The target is a type II toxin-antitoxin system VapC family toxin from an unclassified Methylosinus: MTIKGYLDANIFILAFERQGPVSDCARSVFDLVNERGAVAVISELLVAELLVHPIRKGDDRLAAVYSELLGSPTGFETRPIDRQVLVEAARQRAIRGKTKLPDAIHVATARLHACRAFVTADRKLEVAMDLESIDLGPHTVEAIRALA

The starting antibody Fv, with each chain numbered sequentially, is: VH: DVQLQESGPSLVKPSQTLSLTCSVTGDSFTYGLYSWIRKFPGNRLEYMGYVNKDDDVAYNPSLKSRISITRDTSKNQYYLDLNSVTTEDTATYYCANPPMEYWGQGTLVTVSA VL: DIVLTQSPATLSVTPGNSVSLSCRASQSLSIWVHWYQQKSHESPRLLIKFILLPDSGIPSRFSGSGSGTDFTLSINSVETEDFGMYFCQQRVNGQYTFGGGTKLEIK

Folding the sequences together gives this model.
């Protein structure tokens, strides 16, 4: 059974723009999506978050890869920021007053699209009670599979 | 640390079943696609198929009627059975886990009368 | 079925020059494109995964690019140890196929 896991911008940046053990863990999440062990849910907000660096650096190759990922290829499910998402994001911020708007949009998108897991490298990010927050690390893939 | 090693016969007669074993050390079948790939004498690579940790399989459609890939976690091994071989099945056979990028060294199997 | 067409079939190059190897797909491959190198008497070695990510230990002269149906492996300033076969590979919809390969040989 294939579950939906939510990915925020840090997972992409670590996978495609960084090196080291945490980045290797991020890449293993992409391997899991490639083998159809999970569906990756993401927000259109990532367009604004991911394209800044490659545009600034003139890195057309990375920009093209991010654009392909954001177009909902096999294994990815890109969701728009519609009114329903924005209303839920407002609720998240009302409940947790220190949650920044981008984070609230990510959490709202994950909740509204049946994600079981929220994969993050940001330990301080609070998610909704009905989402499993999974820290990026050597056991991340195993933890995602255990939710199936 | 992770090693994959192919074993089995180097010579098989036409119409028989080619049976190969991949022995895995340093990995316990928790993640990845435990695959068989072969290289023909003309340097063409063919992905044959895989088995995963849940015993799901996927096979190359050209081999679907002849191929079986299975595993035995108690022995930390997985297997290739290719039925009804012909001389066109002569190739170097590799076991591999492409997501983790572990490859065996390959074993040449010759199909000849 | 997805077909990967690699061109050229053989590429002769003088060390120090740069080359580009082409892989064209019969349908969109998203990011699920990898490049492998295979030298004589060796197992295939992953060079590039997910179009542009070099694997650990791969020299910086190797780079990947492309999107959709057109993908390129570039080797900047070819060295003599780069001689061998190069394959693109795709993994879309559970189908795992290799391209026909490009042989890189010294001119």
């Amino acid at each position: 059974m294939t579950i939906k896991g939510y990915l925020d911008a840090n997972i992409f940046i670590l996978a495609f723009e960084r090196q080291g053990p945490v980045s290797d863990c991020a890449r293993s999440v992409f391997d899991l999506v490639n083998e159809r062990g999970a569906v990756a849910v993401i927000s259109e907000l990532l367009v604004a978050e991911l394209l800044v660096h490659p545009i600034r650096k003139g890195d057309d190759r990375l920009a093209a890869v991010y654009s392909e990922l954001l177009g909902s290829p096999t294994g990815f499910e890109t969701r728009p920021i519609d009114r329903q998402v924005l209303v839920e994001a407002a609720r998240q911020r009302a409940i947790r007053g220190k949650t920044k708007l981008p984070d609230a949009i990510h959490v709202a998108t994950a909740r509204l699209h049946a994600c079981r897991a929220f994969v993050t490298a940001d330990r301080k990010l609070e998610v909704a009670m009905d989402l499993e927050s999974i820290d990026l690390g050597p056991h991340t893939v195993e933890a995602i599979r255990a939710l199936a | 640390d992770v090693q994959l090693q192919e074993s089995g016969p180097s010579l098989v007669k036409p119409s028989q079943t080619l049976s190969l074993t991949c022995s895995v050390t340093g990995d316990s079948f928790t993640y990845g696609l435990y695959s068989w790939i072969r290289k023909f004498p003309g340097n063409r690579l063919e992905y044959m198929g895989y088995v995963n940790k849940d015993d799901d399989v996927a096979y190359n459609p050209s081999l679907k009627s002849r191929i079986s890939i299975t595993r035995d976690t108690s022995k930390n091994q997985y297997y290739l059975d290719l039925n009804s071989v012909t001389t066109e099945d002569t190739a170097t056979y590799y076991c591999a886990n492409p997501p983790m990028e572990y490859w065996g060294q390959g074993t040449l199997v010759t199909v000849s009368a | 079925d997805i077909v990967l067409t690699q061109s050229p079939a053989t590429l002769s190059v003088t060390p120090g020059n740069s080359v580009s190897l082409s892989c064209r797909a019969s349908q969109s491959l998203s990011i699920w494109v990898h490049w492998y190198q295979q030298k004589s008497h060796e197992s295939p070695r992953l060079l590039i995964k997910f179009i542009l990510l070099p694997d650990s230990g791969i020299p910086s002269r190797f780079s990947g690019s492309g999107s959709g149906t057109d993908f390129t492996l570039s080797i900047n300033s070819v060295e003599t140890e780069d001689f061998g076969m190069y394959f693109c590979q795709q993994r879309v919809n559970g189908q795992y196929t290799f391209g026909g390969g490009t042989k890189l040989e010294i001119k």

All structures and binding changes here come from computational prediction, and none has been measured in the lab.

The first variant carries heavy-chain K53Y in CDR-H2, where the lysine rests against target Arg145 despite their shared positive charge. Assessed against the target, it shows a predicted loss in affinity. The tyrosine has no reliable placement, so the contacts cannot explain why removing an apparent repulsion fails to help. The starting design remains the baseline, the best design so far.

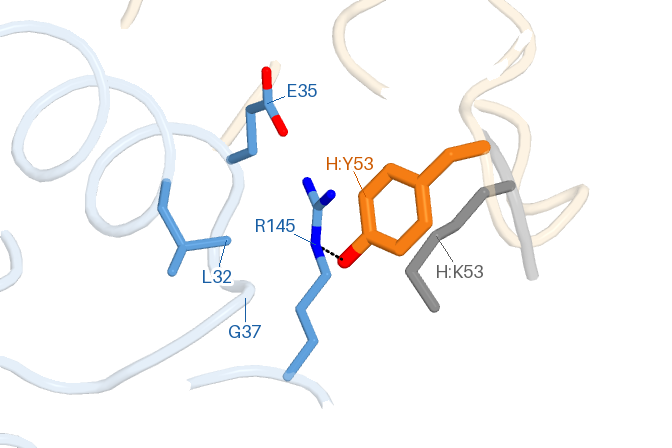
Heavy-chain K53Y, with the old side chain in gray, the new one in orange, and target Leu32, Glu35, Gly37 and Arg145 in blue. These views use one predicted model apiece and draw its polar contacts as dashes; a bond that most other predictions lack is treated as absent in the text.

Light-chain R91Q replaces a CDR-L3 arginine that lies against target Asn34. Built from the baseline, this variant is predicted to be the weaker binder. Glutamine is shorter and uncharged, but the modelled complex is too uncertain to show whether either property matters. Arginine stays.

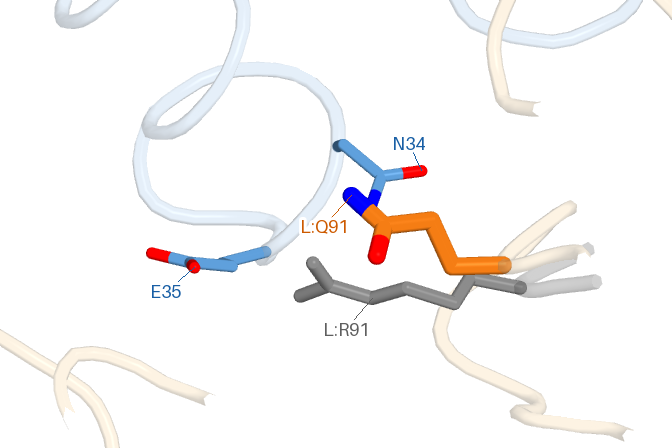
Light-chain R91Q beside target Asn34 and Glu35.

Heavy-chain K53R comes paired with light-chain S30G. The lysine contacts target Arg145, and the CDR-L1 serine contacts target Pro73. With both substitutions, the complex is expected to form less readily. No dependable binding geometry emerges. Arginine keeps the positive charge and glycine can loosen a loop, but the loss cannot be assigned to either, and neither is kept.

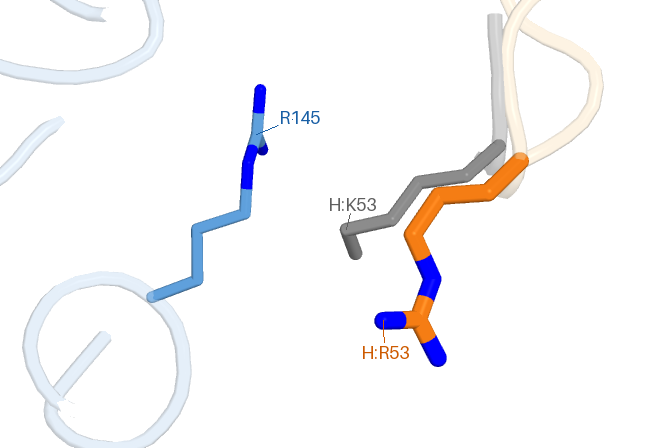
Heavy-chain K53R near target Arg145, with the variant laid onto the earlier design's pose.

Heavy-chain D54S changes a CDR-H2 aspartate that only grazes target Arg145. In this variant, the modelled interaction is weakened. The serine's position is unresolved, and so faint an original contact does little to explain the loss. The baseline is unchanged.

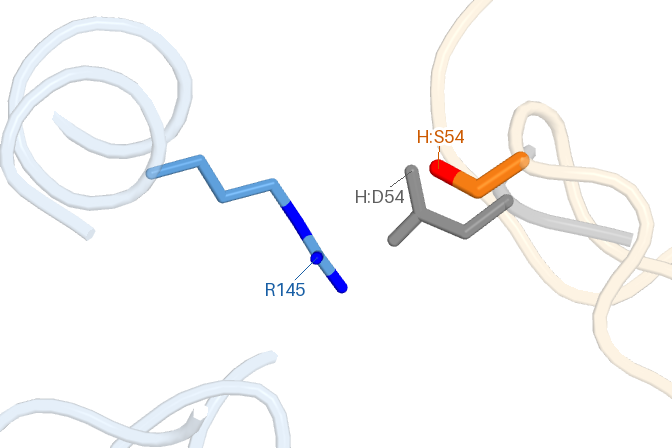
Heavy-chain D54S near target Arg145, superimposed on the earlier design's pose.

Light-chain L53A trims a CDR-L2 leucine that sits against target Phe16 and Arg27. The prediction is that it favors complex formation, and it enters the baseline. Alanine keeps the Phe16 contact, while light-chain Lys49 now reaches Arg27 and light-chain Ser56 hydrogen bonds to target Asp24. The smaller side chain may let the loop settle differently. There are apparent costs: light-chain Asp55 comes near the like-charged Asp24, and light-chain Ser28 and Arg91 lose their contacts with target Glu68 and Asn34, respectively.

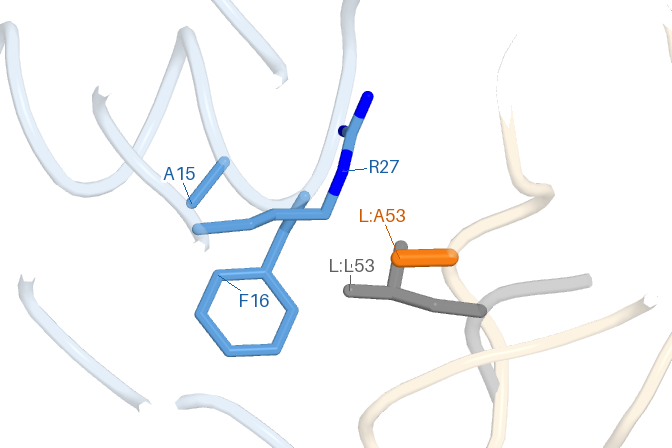
Light-chain L53A with target Ala15, Phe16 and Arg27.

Light-chain L52I alters the neighboring leucine, which nestles among target Phe16, Arg61, Leu62 and Val65. Compared with the baseline, it is predicted to enhance affinity, and it is carried forward. Isoleucine touches the same residues, while light-chain Lys49 slips away from target Arg27. Branching closer to the backbone may suit this largely hydrophobic patch, although the contacts alone do not account for the gain.

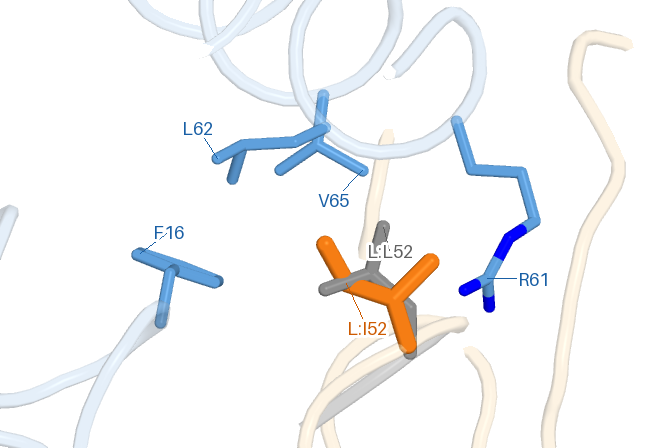
Light-chain L52I among target Phe16, Arg61, Leu62 and Val65.

Light-chain K49Y replaces a framework lysine that forms a salt bridge with target Asp31. The computed result is a loss in affinity. Tyrosine leans on target Arg27, but it has no positive charge to offer Asp31. The new packing probably cannot repay the lost ion pair, a reminder that framework residues can take part in binding. Lysine is retained.

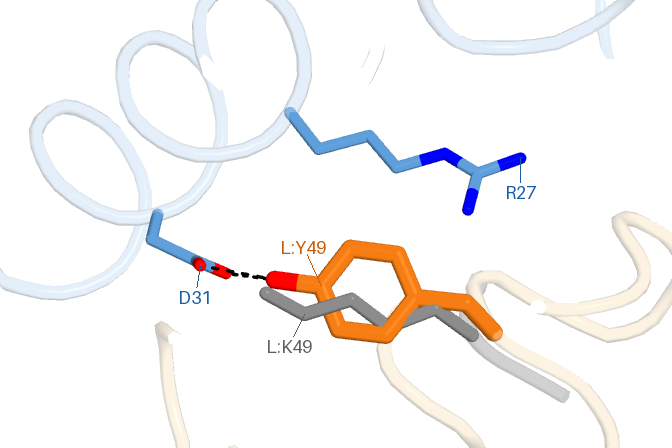
Light-chain K49Y with target Arg27 and Asp31.

Light-chain D55M changes the CDR-L2 aspartate lying close to target Asp24. This variant is predicted to be the stronger binder and becomes the baseline. Methionine only brushes target Gln19 and Arg27, so relief of charge repulsion is a likelier explanation than new packing. Elsewhere, light-chain Arg91 meets target Glu35, and heavy-chain Lys53 no longer holds its charge close to target Arg145. Both shifts may contribute.

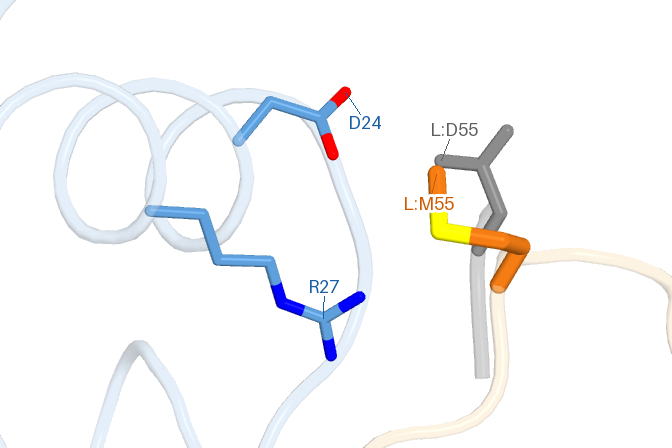
Light-chain D55M near target Asp24 and Arg27.

Heavy-chain D54K reverses the charge of an aspartate that, in the current baseline, forms a salt bridge with target Arg145. The complex is expected to form about as readily as before. Lysine lies along Arg145, heavy-chain Thr30 gains contact with target Pro138, and light-chain Asn93 hydrogen bonds to target Arg36. These additions may offset the lost bridge. Serine fared worse here on an earlier baseline, but a negative charge does not appear essential. With no gain, aspartate stays.

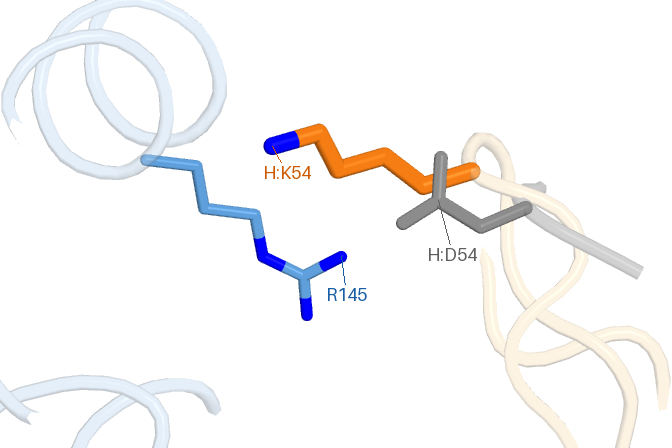
Heavy-chain D54K beside target Arg145.

Heavy-chain K53Y returns, now together with light-chain P54L. At this stage the lysine forms a salt bridge with target Glu142, and the CDR-L2 proline's backbone hydrogen bonds to target Arg27. The modelled interaction is strengthened, and both substitutions join the baseline.

Tyrosine rests on target Arg145, a plausible partner for an aromatic ring, while leucine just skims target Arg18 and Gln19. Light-chain Ser30 gains a hydrogen bond to target Glu68, and light-chain Ile31 reaches target Phe16. Meanwhile, heavy-chain Tyr31 leaves target Glu35, and heavy-chain Glu101 approaches the like-charged target Asp31. Replacing proline may free the loop to adjust. However, K53Y alone was unfavorable on a different baseline and P54L is never tested alone, so neither can take the credit.

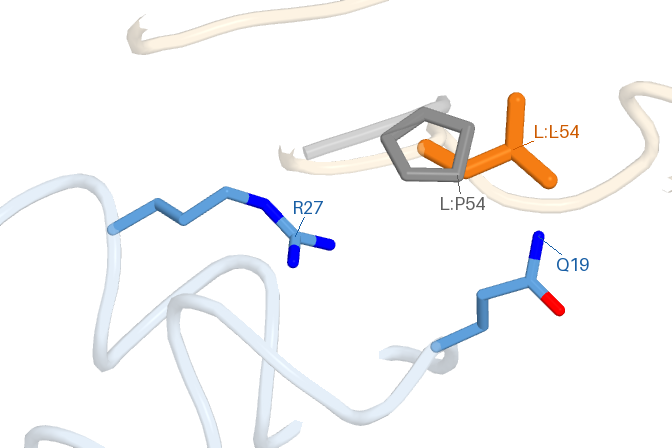
Light-chain P54L with target Gln19 and Arg27.

Light-chain F50Q replaces a CDR-L2 phenylalanine whose ring contacts target Phe16, Arg27 and Phe30. By prediction, it strongly disfavors complex formation. Glutamine holds on to Phe16 alone. A flexible polar amide is probably a poor substitute for a broad nonpolar ring on this aromatic patch, and the baseline keeps phenylalanine.

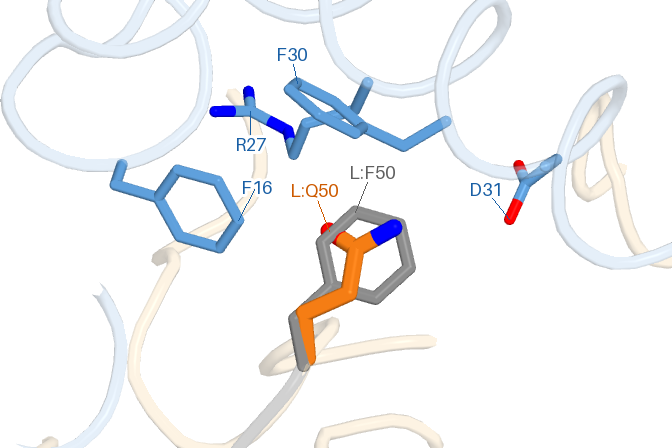
Light-chain F50Q with target Phe16, Arg27, Phe30 and Asp31.

Heavy-chain P98R changes a CDR-H3 proline that has no consistent contact with the target. It is predicted to roughly preserve the baseline's affinity. Arginine makes only glancing contact with target Asp31, and heavy-chain Glu101 trades its closeness to Asp31 for closeness to target Asp24. The new charge seems to find no firm partner while the repulsion simply moves. The substitution is not adopted.

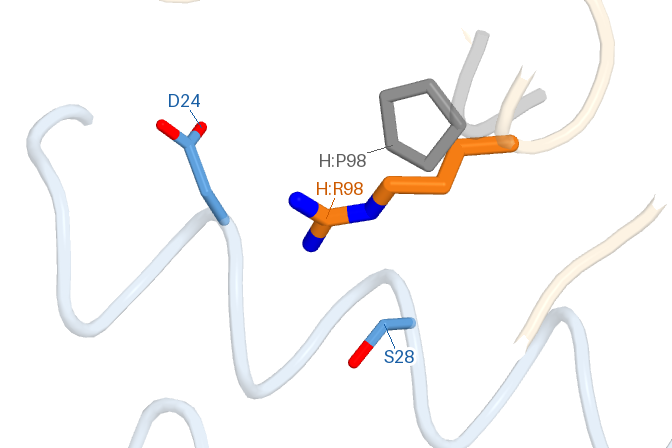
Heavy-chain P98R near target Asp24 and Ser28.

Light-chain S30M replaces the serine that hydrogen bonds to target Glu68. The calculation gives essentially no change in affinity. Methionine spreads across target Glu68, Pro73 and Phe76, and light-chain Asn93 gains a hydrogen bond to target Arg36. The new contacts appear to be an even exchange for the serine's hydrogen bond, and serine remains.

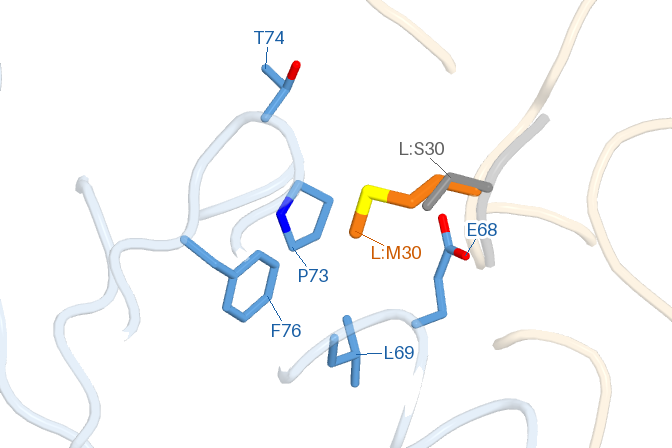
Light-chain S30M with target Glu68, Leu69, Pro73, Thr74 and Phe76.

Heavy-chain Y31S is combined with light-chain L29V. The CDR-H1 tyrosine touches target Ser28 and Val141, whereas the CDR-L1 leucine has no stable target contact. The variant is predicted to be neither clearly stronger nor weaker than the baseline. Serine makes a backbone hydrogen bond to target Arg145, while heavy-chain Asp54 loses its salt bridge there. Valine finds no steady partner either, and the hydrogen bond to target Arg61 passes from light-chain Gly64 to light-chain Ser63. These exchanges may cancel out, and neither substitution is kept.

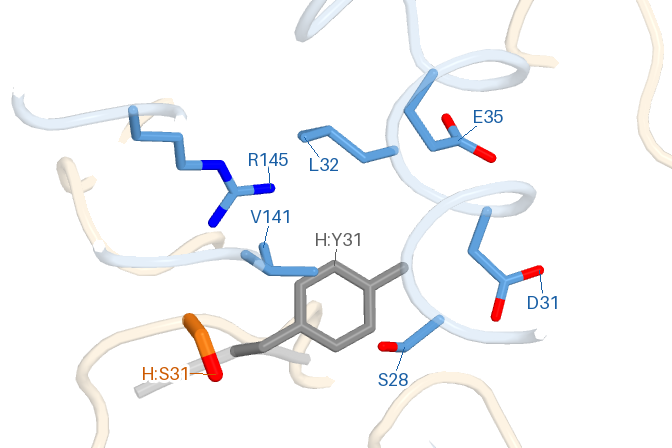
Heavy-chain Y31S from the paired variant, with target Ser28, Asp31, Leu32, Glu35, Val141 and Arg145.

Heavy-chain Y31S on its own removes the same ring from target Ser28 and Val141. The complex is expected to form about as readily as the baseline's. Serine contacts target Val141 and Glu142, heavy-chain Thr30 hydrogen bonds to Glu142, and light-chain Ser63 bonds to target Arg61. The ring therefore seems dispensable, perhaps because small polar residues can compensate. Tyrosine nevertheless stays.

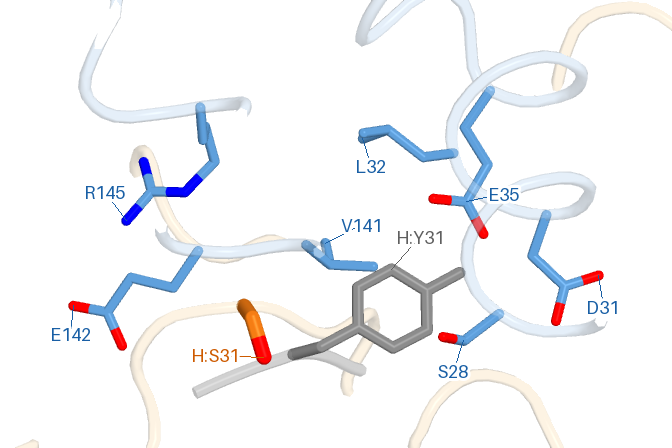
Heavy-chain Y31S alone, with target residues including Ser28, Val141, Glu142 and Arg145.

Light-chain F50H puts a different ring in place of the phenylalanine that meets target Phe16, Arg27 and Phe30. The modelled interaction is weakened. Histidine retains both aromatic partners but misses Arg27, and light-chain Ile31 loses its contact with Phe16. The loss is smaller than with glutamine, suggesting that a flat ring supplies part of what is needed and that phenylalanine's size and hydrophobicity supply more. Phenylalanine is kept.

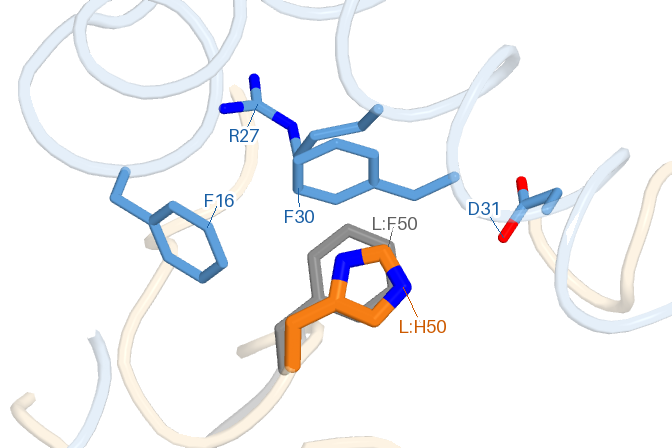
Light-chain F50H with target Phe16, Arg27, Phe30 and Asp31.

The best design overall carries heavy-chain K53Y and light-chain L52I, L53A, P54L and D55M. It is predicted to bind far better than the starting design, and its interface is modelled with confidence.

Its sequence is: VH: DVQLQESGPSLVKPSQTLSLTCSVTGDSFTYGLYSWIRKFPGNRLEYMGYVNYDDDVAYNPSLKSRISITRDTSKNQYYLDLNSVTTEDTATYYCANPPMEYWGQGTLVTVSA VL: DIVLTQSPATLSVTPGNSVSLSCRASQSLSIWVHWYQQKSHESPRLLIKFIIALMSGIPSRFSGSGSGTDFTLSINSVETEDFGMYFCQQRVNGQYTFGGGTKLEIK

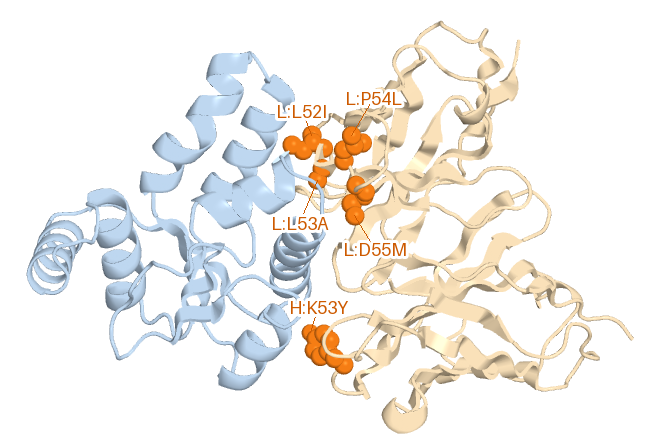
The whole final complex, with the target in pale blue, the binder in pale orange, and side chains that differ from the start as orange spheres.

The predictions favor a binder that covers the target's hydrophobic surface with its light chain. Light-chain position 50 wants a nonpolar aromatic ring against target Phe16 and Phe30. Light-chain Ile51 and Ile52 cover the area around target Val65, with isoleucine preferred to leucine at 52, and a small alanine is preferred to leucine at light-chain 53. Light-chain Ile31 and Trp32 extend the coverage toward target Leu69 and Phe76, though neither is tested by substitution.

Around that core, the predictions favor a positive light-chain Lys49 facing target Asp31, an uncharged light-chain residue 55 near target Asp24, and arginine over glutamine at light-chain 91. Heavy-chain Tyr53 on target Arg145 is supported only alongside light-chain Leu54 and the other CDR-L2 substitutions. Heavy-chain positions 31 and 98 tolerate the replacements tried, as light-chain 30 tolerates methionine, while heavy-chain 54 gives mixed results. The changes to avoid most clearly are putting a polar side chain at light-chain 50, giving up the salt bridge to target Asp31, and restoring the negative charge at light-chain 55.